Tuning a minibinder against a Planctomycetota tetratricopeptide repeat protein

Target sequence: MNHGTDARGIENNQKDRTRTNMTTRLEKLNQMLEREPQDAFLNFGVAMELVKAEDYAGAVARFDRLLSIDPDYTAGYHHKALAQLALDRIAEAQATLEAGVEAARRVDNAHALAEMSELLARVRATPR

Starting minibinder, 85 residues: MSEEEEKEEYEKELDEYEELLDDLLKYGIISKNTADKLRSKIKAARAAPPSELTSLFDKLFELIDFMRDTEELYEKTERRRRRRR

Backbone model:
Amino acid sequence: MNHGTDARGIENNQKDRTRTNMTTRLEKLNQMLEREPQDAFLNFGVAMELVKAEDYAGAVARFDRLLSIDPDYTAGYHHKALAQLALDRIAEAQATLEAGVEAARRVDNAHALAEMSELLARVRATPR
Amino acid sequence: MSEEEEKEEYEKELDEYEELLDDLLKYGIISKNTADKLRSKIKAARAAPPSELTSLFDKLFELIDFMRDTEELYEKTERRRRRRR
Repeated sequence: MNHGTDARGIENNQKDRTRTNMTTRLEKLNQMLEREPQDAFLNFGVAMELVKAEDYAGAVARFDRLLSIDPDYTAGYHHKALAQLALDRIAEAQATLEAGVEAARRVDNAHALAEMSELLARVRATPR
Repeated sequence: MSEEEEKEEYEKELDEYEELLDDLLKYGIISKNTADKLRSKIKAARAAPPSELTSLFDKLFELIDFMRDTEELYEKTERRRRRRR
């Protein structure tokens, strides 16, 4: 019933950017992880909550755990690289995207391949 | 409502969940390995006897709730990227 309500979501997003809402969702994910600590999707969910909280260093660490569990998780590479770019870790983001492009090729995902290839090109063109 | 009608409504919702799963896989939001695990959970839920529907549905619902939130976040990001292009 509470899923997908746009008007409530918009108003709640402004209020729900508080630490209370992020803590509740993260607590729920961590409870589920206690039973399935190696579940890739749950680890991805935790990493994305850390991105939403702008804890990019924490997010990078969780994406590393995700990718150790499932090296073919293409969104993991993509969002890890975005978090590294937010931390101004441009060389690390480039290496992450190169691994992500390889993962997208391994699993034959054209959408993920295109997205990370475009970002990789922009990162490579960035003066350092 | 009869047990048969409850099962039919349950199966329709599981069909919707498989469509969400396919979208997440298509956009690379979840990996094939993750999609396969989630598909297996849905398959087990379809095979469950009617007496177990409430318990299994509650557990599956929590996972599906996270899938929906993830897809919504991804779609909002895609719309912003398209406008900036």

The site on this tetratricopeptide repeat protein is mostly helical. Target Phe41 sits among nonpolar residues such as Leu29, Met32 and Phe44, with charged ones including Arg25, Lys28 and Glu36 nearby. The starting binder lays its third helix across this surface, while the loop after its first helix hydrogen bonds to target Asp70, Tyr73, Thr74 and Ala75. All structures and outcomes here are computed, and only experiments could confirm them.

Mutations always refer to the binder, and each variant is compared with the baseline, meaning the best design so far.

Thr54Lys, in helix 3, comes out ahead in the prediction and becomes the baseline. Neither side chain keeps a contact with the target. Binder Lys37 now rests against target Asp39, so the benefit may be indirect.

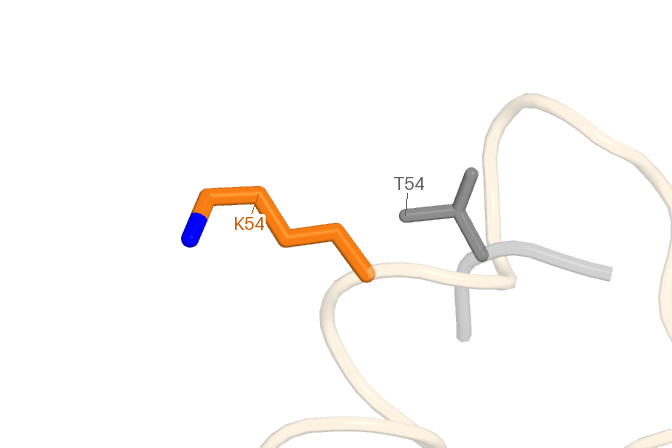
Thr54Lys, with the old side chain gray and the new one orange; target residues, blue in close-ups, are too distant to appear here. Dashes in these pictures mark polar contacts in a single prediction; only those that persist from model to model count as bonds in the text.

Phe57Trp, also in helix 3, is predicted to be beneficial and is kept. Neither ring engages the target steadily, so the contacts leave this gain unexplained.

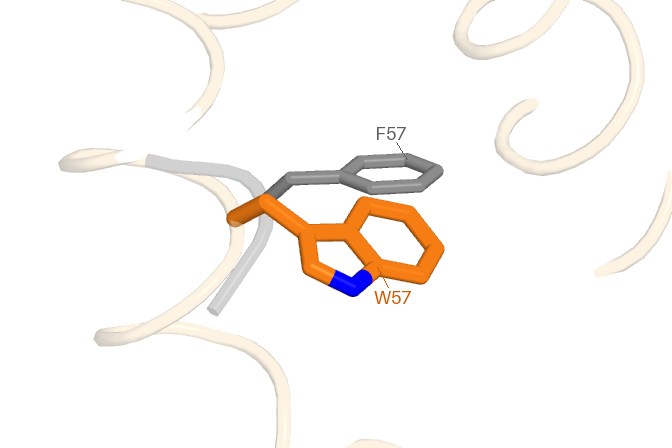
Phe57Trp, with no target residue near enough to draw.

With Thr34Ala, in helix 2, the modelled interaction gets stronger, and the mutation is carried forward. The threonine lay against target Phe41, whereas alanine only grazes Ala40, Phe41, Asp70 and Tyr73. A smaller side chain with no hydroxyl to bury may fit this spot more easily, and alanine also generally suits a helix better.

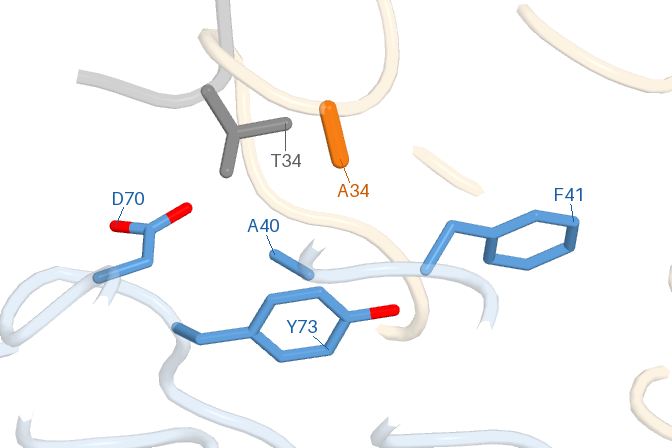
Thr34Ala beside target Ala40, Phe41, Asp70 and Tyr73.

Glu9Ala/Lys59Tyr/Phe61Tyr/Thr70Tyr is favored by the calculation, and all four mutations join the baseline. In helix 3, Lys59 had put a positive charge near target Arg35; Tyr59 instead contacts Met32 and Leu42 and hydrogen bonds to Glu36. Further along, Thr70 touched only target Phe44, while Tyr70 also reaches Phe41 and Met48. Positions 9 and 61 have no lasting target contact before or after.

Relieving repulsion and covering more nonpolar surface are plausible reasons, though no single mutation can be credited. The gain comes despite binder Asp65 losing its salt bridge to target Arg25, and binder Tyr74 its packing against Glu115.

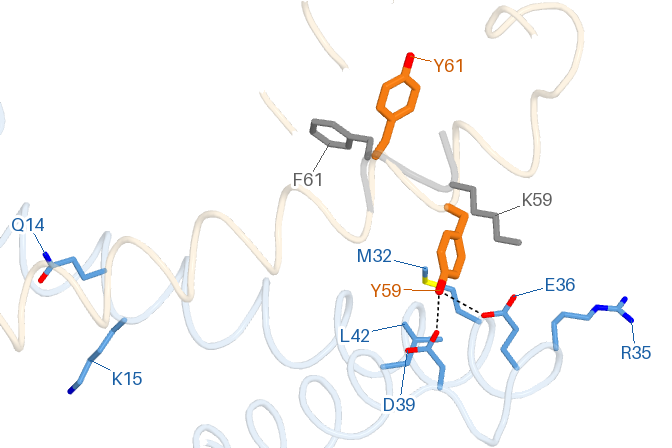
Lys59Tyr and Phe61Tyr, with target residues including Met32, Arg35, Glu36 and Leu42.

Lys41Tyr/Arg68Glu/Asp69Glu is predicted to strengthen binding and is adopted. In helix 2, binder position 41 trades a salt bridge with target Glu36 for a hydrogen bond. In helix 3, the longer Glu69 keeps the salt bridge to target Arg25 and adds one to Lys52, although it approaches the like-charged Glu49. Position 68 has no steady partner either way, and binder Tyr59 lets go of Glu36 and Leu42. The extra reach of Glu69 may outweigh these costs, but it is not tested alone.

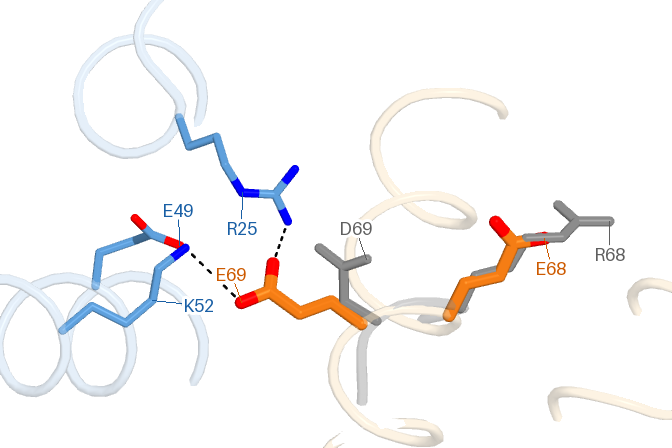
Asp69Glu and Arg68Glu, with target Arg25, Glu49 and Lys52.

Asn33Phe/Tyr41Trp/Arg81Trp falls far behind in the prediction, so the baseline stands. In helix 2, position 33 loses a glancing contact with target Asp70, and position 41 loses its hydrogen bond to Glu36. In the binder's tail, Trp81 replaces a salt bridge to target Glu118 with packing against Leu85, Leu119, Arg122 and Val123. The binder also sits differently on the target, which makes the damage hard to assign to one mutation.

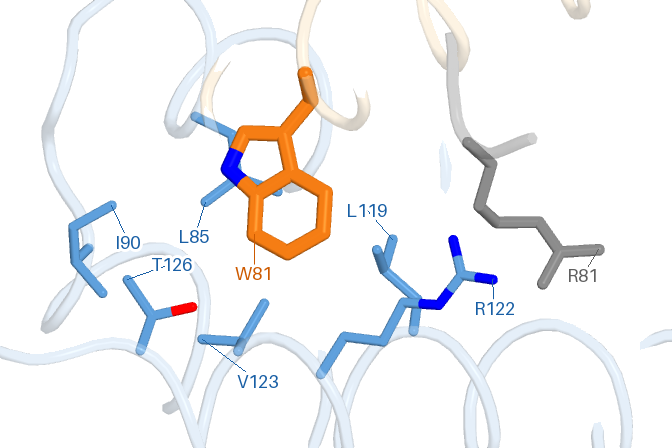
Arg81Trp with the binders superposed, near target Leu85, Leu119, Arg122 and Val123.

Phe66Ser is predicted to weaken binding greatly and is dropped. This helix 3 phenylalanine lies against target Arg25, Leu29 and Phe41. Serine still touches Phe41 and hydrogen bonds to Arg25, but no longer reaches Leu29. As a single mutation, it suggests that a new hydrogen bond is poor compensation for the nonpolar bulk removed here.

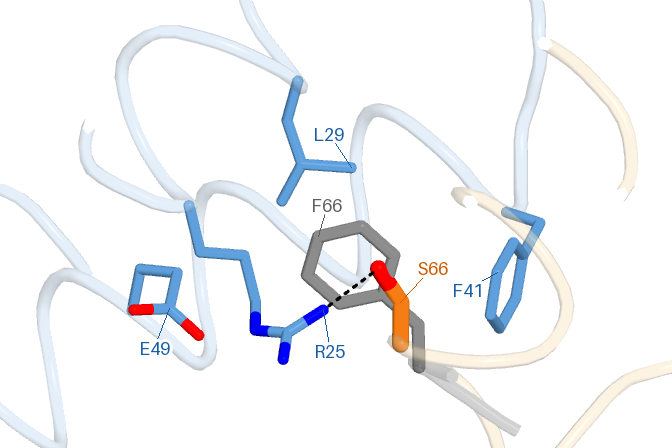
Phe66Ser among target Arg25, Leu29, Phe41 and Glu49.

Tyr74His, late in helix 3, is predicted to be neutral, leaving the baseline unchanged. A hydrogen bond to target His111 gives way to one with Glu115, apparently an even exchange.

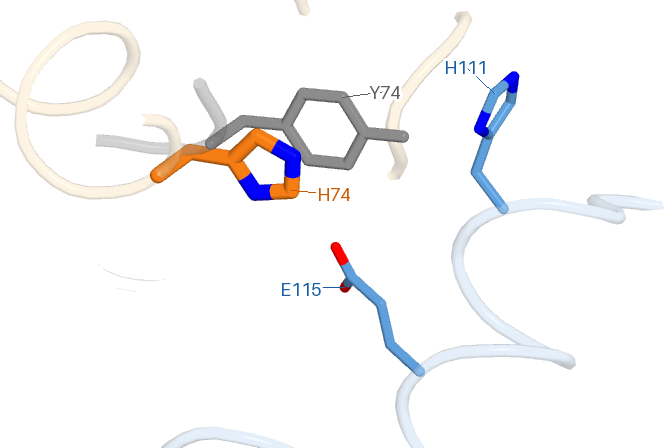
Tyr74His with target His111 and Glu115.

The calculation strongly disfavors Leu25Phe/Ser31Thr/Phe66Leu, and it is not kept. Position 25, in helix 1, retains its backbone hydrogen bond to target Asn109, and loop residue Thr31 preserves the contacts with Asp70 and Tyr73. Leu66, however, loses target Leu29. Binder Ile30 also comes off Tyr73, while binder Tyr74 gains packing against His111. The missing Leu29 contact echoes the serine result, but a disturbed loop could contribute too.

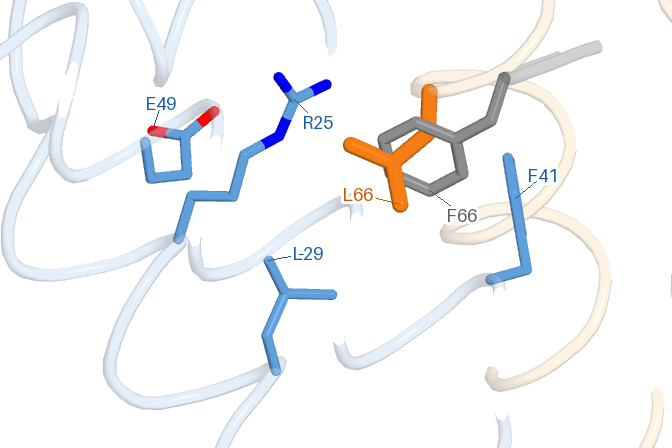
Phe66Leu among target Arg25, Leu29, Phe41 and Glu49.

Glu62Asp, in helix 3, comes out about level and is not adopted. The shorter acid keeps both the salt bridge to target Lys28 and the packing against Lys28 and Met32. Binder Phe66 gains Met32, and Glu69 is no longer close to target Glu49. These changes may be offset by binder Tyr74 losing its hydrogen bond to His111, and Arg85 its salt bridge to target Glu118.

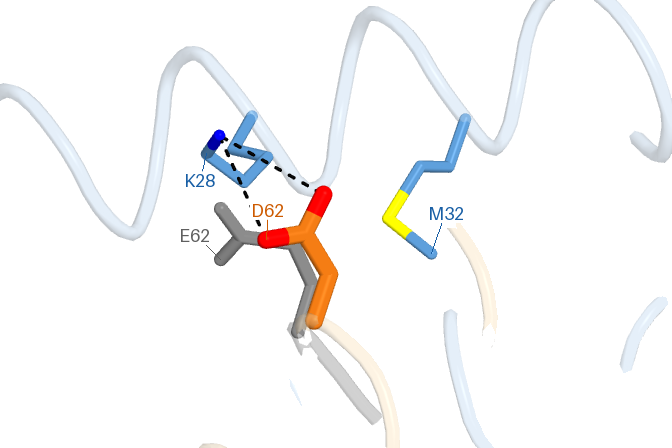
Glu62Asp with target Lys28 and Met32.

Glu62Asp/Tyr74His/Glu78Gln comes out ahead in the prediction and becomes the baseline. Asp62 holds the same partners as before. His74 gives up target His111, hydrogen bonds to His79 and Glu115, and leans on His79. Just past helix 3, Gln78 settles against target Glu115, where the baseline's Glu78 had no stable contact. Binder Phe66 adds Met32 and Leu42, and Tyr70 hydrogen bonds to the backbone of target Gly45. Binder Glu69 and Arg85 again part from Glu49 and Glu118, respectively.

Two of these mutations were neutral separately, so the gain points to Glu78Gln or to the combination. An uncharged amide should be easier than an acid to place beside target Glu115.

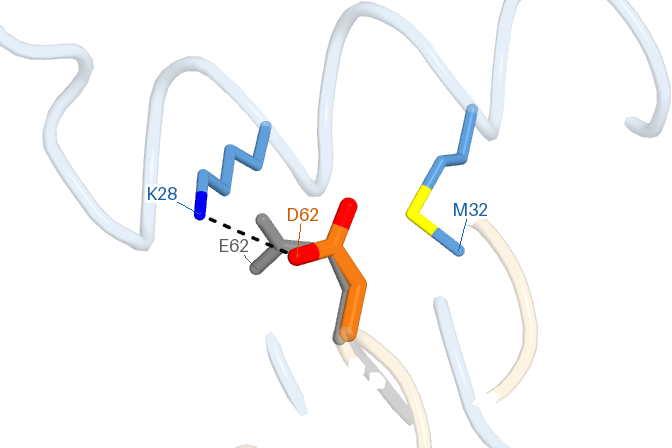
Glu62Asp in the combined variant, with target Lys28 and Met32.

With Leu25Tyr/Ser31Asn/Arg80Leu, the modelled interaction gets much weaker, and the variant is discarded. Tyr25 loses the backbone hydrogen bond to target Asn109. Asn31 keeps Asp70 and Tyr73, and tail position 80 remains without a steady partner. Binder Ile30 separates from target Tyr73, and binder Leu38 from Phe41, suggesting that the larger side chains unsettle the loop and the helix after it.

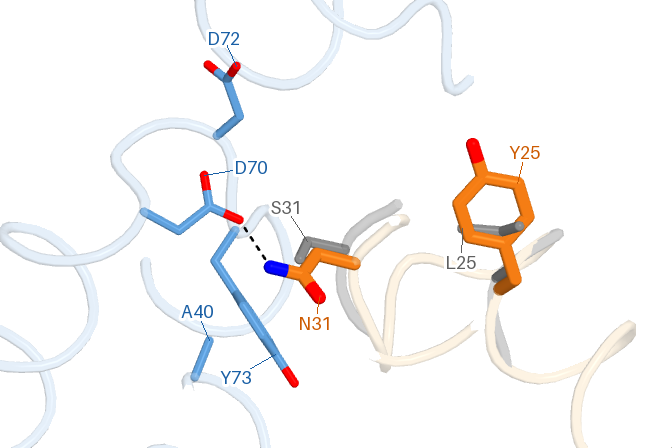
Ser31Asn and Leu25Tyr, with target Ala40, Asp70, Asp72 and Tyr73.

Arg81Tyr makes no real difference to predicted binding and is left out. Arg81 has no persistent contact in this baseline, whereas tyrosine lies against target Leu82 and Leu119 and makes a backbone hydrogen bond to Arg122. The contacts do not explain why these additions bring no gain.

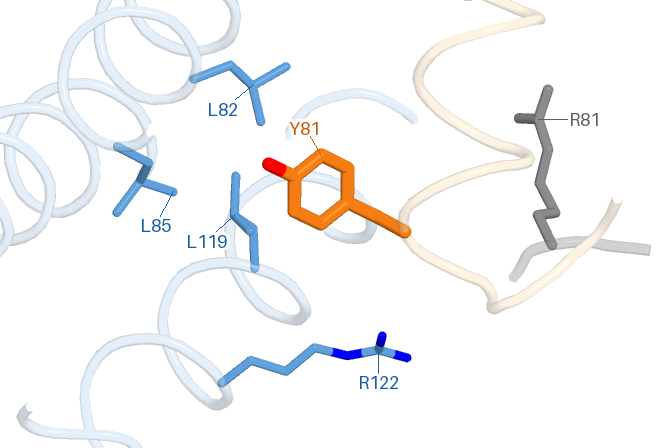
Arg81Tyr with the binders superposed, near target Leu82, Leu85, Leu119 and Arg122.

Gly28Glu/Lys37Tyr/Asp62Trp is predicted to be highly deleterious and is rejected. The binder cannot be placed reliably, so only the old contacts offer clues. Loop residue Gly28 hydrogen bonded through its backbone to target Thr74 and Ala75, Lys37 in helix 2 paired with Glu36 and Asp39, and Asp62 paired with Lys28. Crowding the close backbone approach or removing those salt bridges could each be responsible.

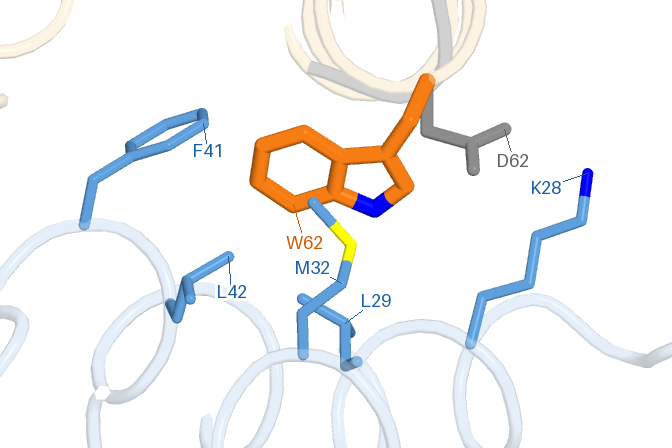
Asp62Trp overlaid on the baseline pose, with target Lys28, Leu29, Met32, Phe41 and Leu42.

Leu25Pro/Leu38Glu/Arg80Gln lands far behind in the prediction and is set aside. Pro25 only brushes target Asn109, losing the backbone hydrogen bond. Binder Lys26 loses Asn109 and His111, and Gly28 loses target Thr74, consistent with proline distorting the end of helix 1. In helix 2, Glu38 replaces packing against target Phe41 with a negative charge near Asp39. Position 80 still has no steady contact, while binder Arg85 approaches the like-charged target Arg122. Either the proline or the acid could be costly.

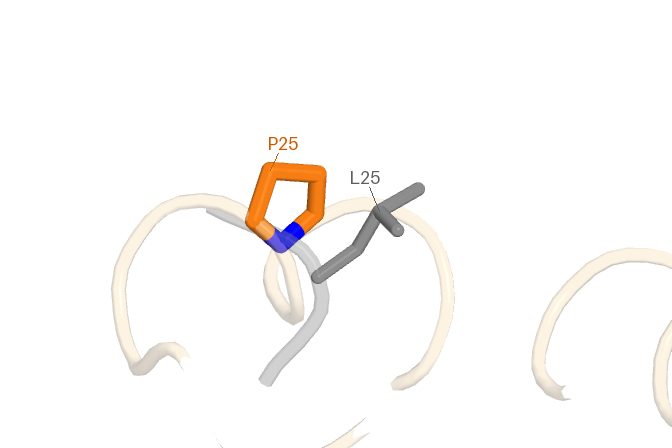
Leu25Pro, with no target residue within drawing range.

Leu38Tyr/Phe66Tyr/Glu69Phe is disfavored by the calculation, so the baseline holds. Tyr38 keeps target Phe41 and adds packing and a hydrogen bond with Asp39. Tyr66 bonds to the backbone of target Arg25 and retains the old packing except for Leu42. Phe69 forfeits the salt bridges to Arg25 and Lys52.

The binder shifts, bringing its Tyr41 and Tyr59 against target Glu36 and its Ser55 into a hydrogen bond with Arg35. Meanwhile its Ile30, Leu63 and Asp65 lose target Tyr73, Phe41 and Arg25, respectively. Lost charge pairing is a reasonable explanation, though the mutations are not separated.

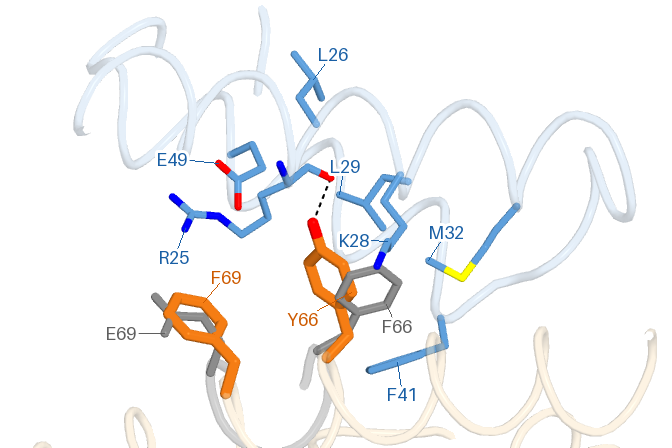
Phe66Tyr and Glu69Phe, with target residues including Arg25, Leu29, Met32, Phe41 and Glu49.

The best design overall is the baseline reached with Glu62Asp/Tyr74His/Glu78Gln. It also carries Glu9Ala, Thr34Ala, Lys41Tyr, Thr54Lys, Phe57Trp, Lys59Tyr, Phe61Tyr, Arg68Glu, Asp69Glu and Thr70Tyr. It comes out far ahead of the start in the prediction, with a confidently modelled interface.

Final sequence: MSEEEEKEAYEKELDEYEELLDDLLKYGIISKNAADKLRSYIKAARAAPPSELKSLWDYLYDLIDFMEEYEELHEKTQRRRRRRR

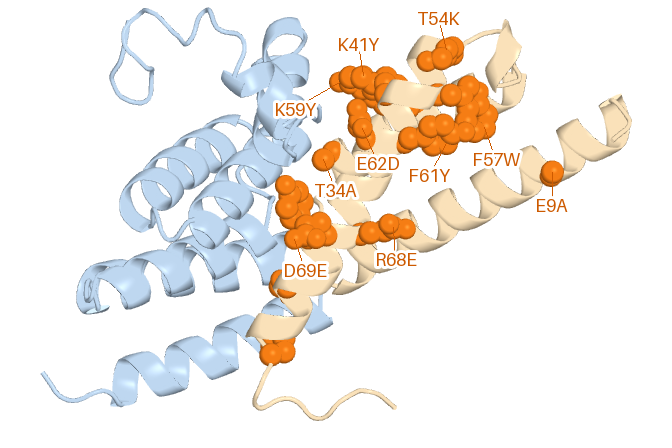
The final complex, with the target pale blue, the binder pale orange and side chains that differ from the start as orange spheres.

Against this target, the predictions favor broad nonpolar coverage of Phe41 and its neighbors. Binder Phe66 has the clearest support, since every variant replacing it falls behind, though only serine is tested alone. Binder Ile30, Leu38, Leu63 and Met67 also contact target Phe41, tyrosines at 59 and 70 extend the coverage toward Met32 and Met48, and position 34 does better as a small alanine.

Around that core, the favored design matches charges: binder Lys37 faces target Glu36 and Asp39, either acid at 62 pairs with Lys28, and Glu69 spans Arg25 and Lys52. Binder His74 and Gln78, favored together with Asp62, offer polar partners to target Glu115.

The calculations also favor keeping binder residues 25 to 31 as they are, including Leu25, Gly28 and Ser31, although that evidence comes from combined mutations. They argue against shrinking Phe66, and more tentatively against proline or bulkier side chains in that segment, an acid beside target Asp39, and trading the salt bridges at 37, 62 or 69 for aromatic rings. Extra aromatic contact from tail position 81 brings no predicted benefit.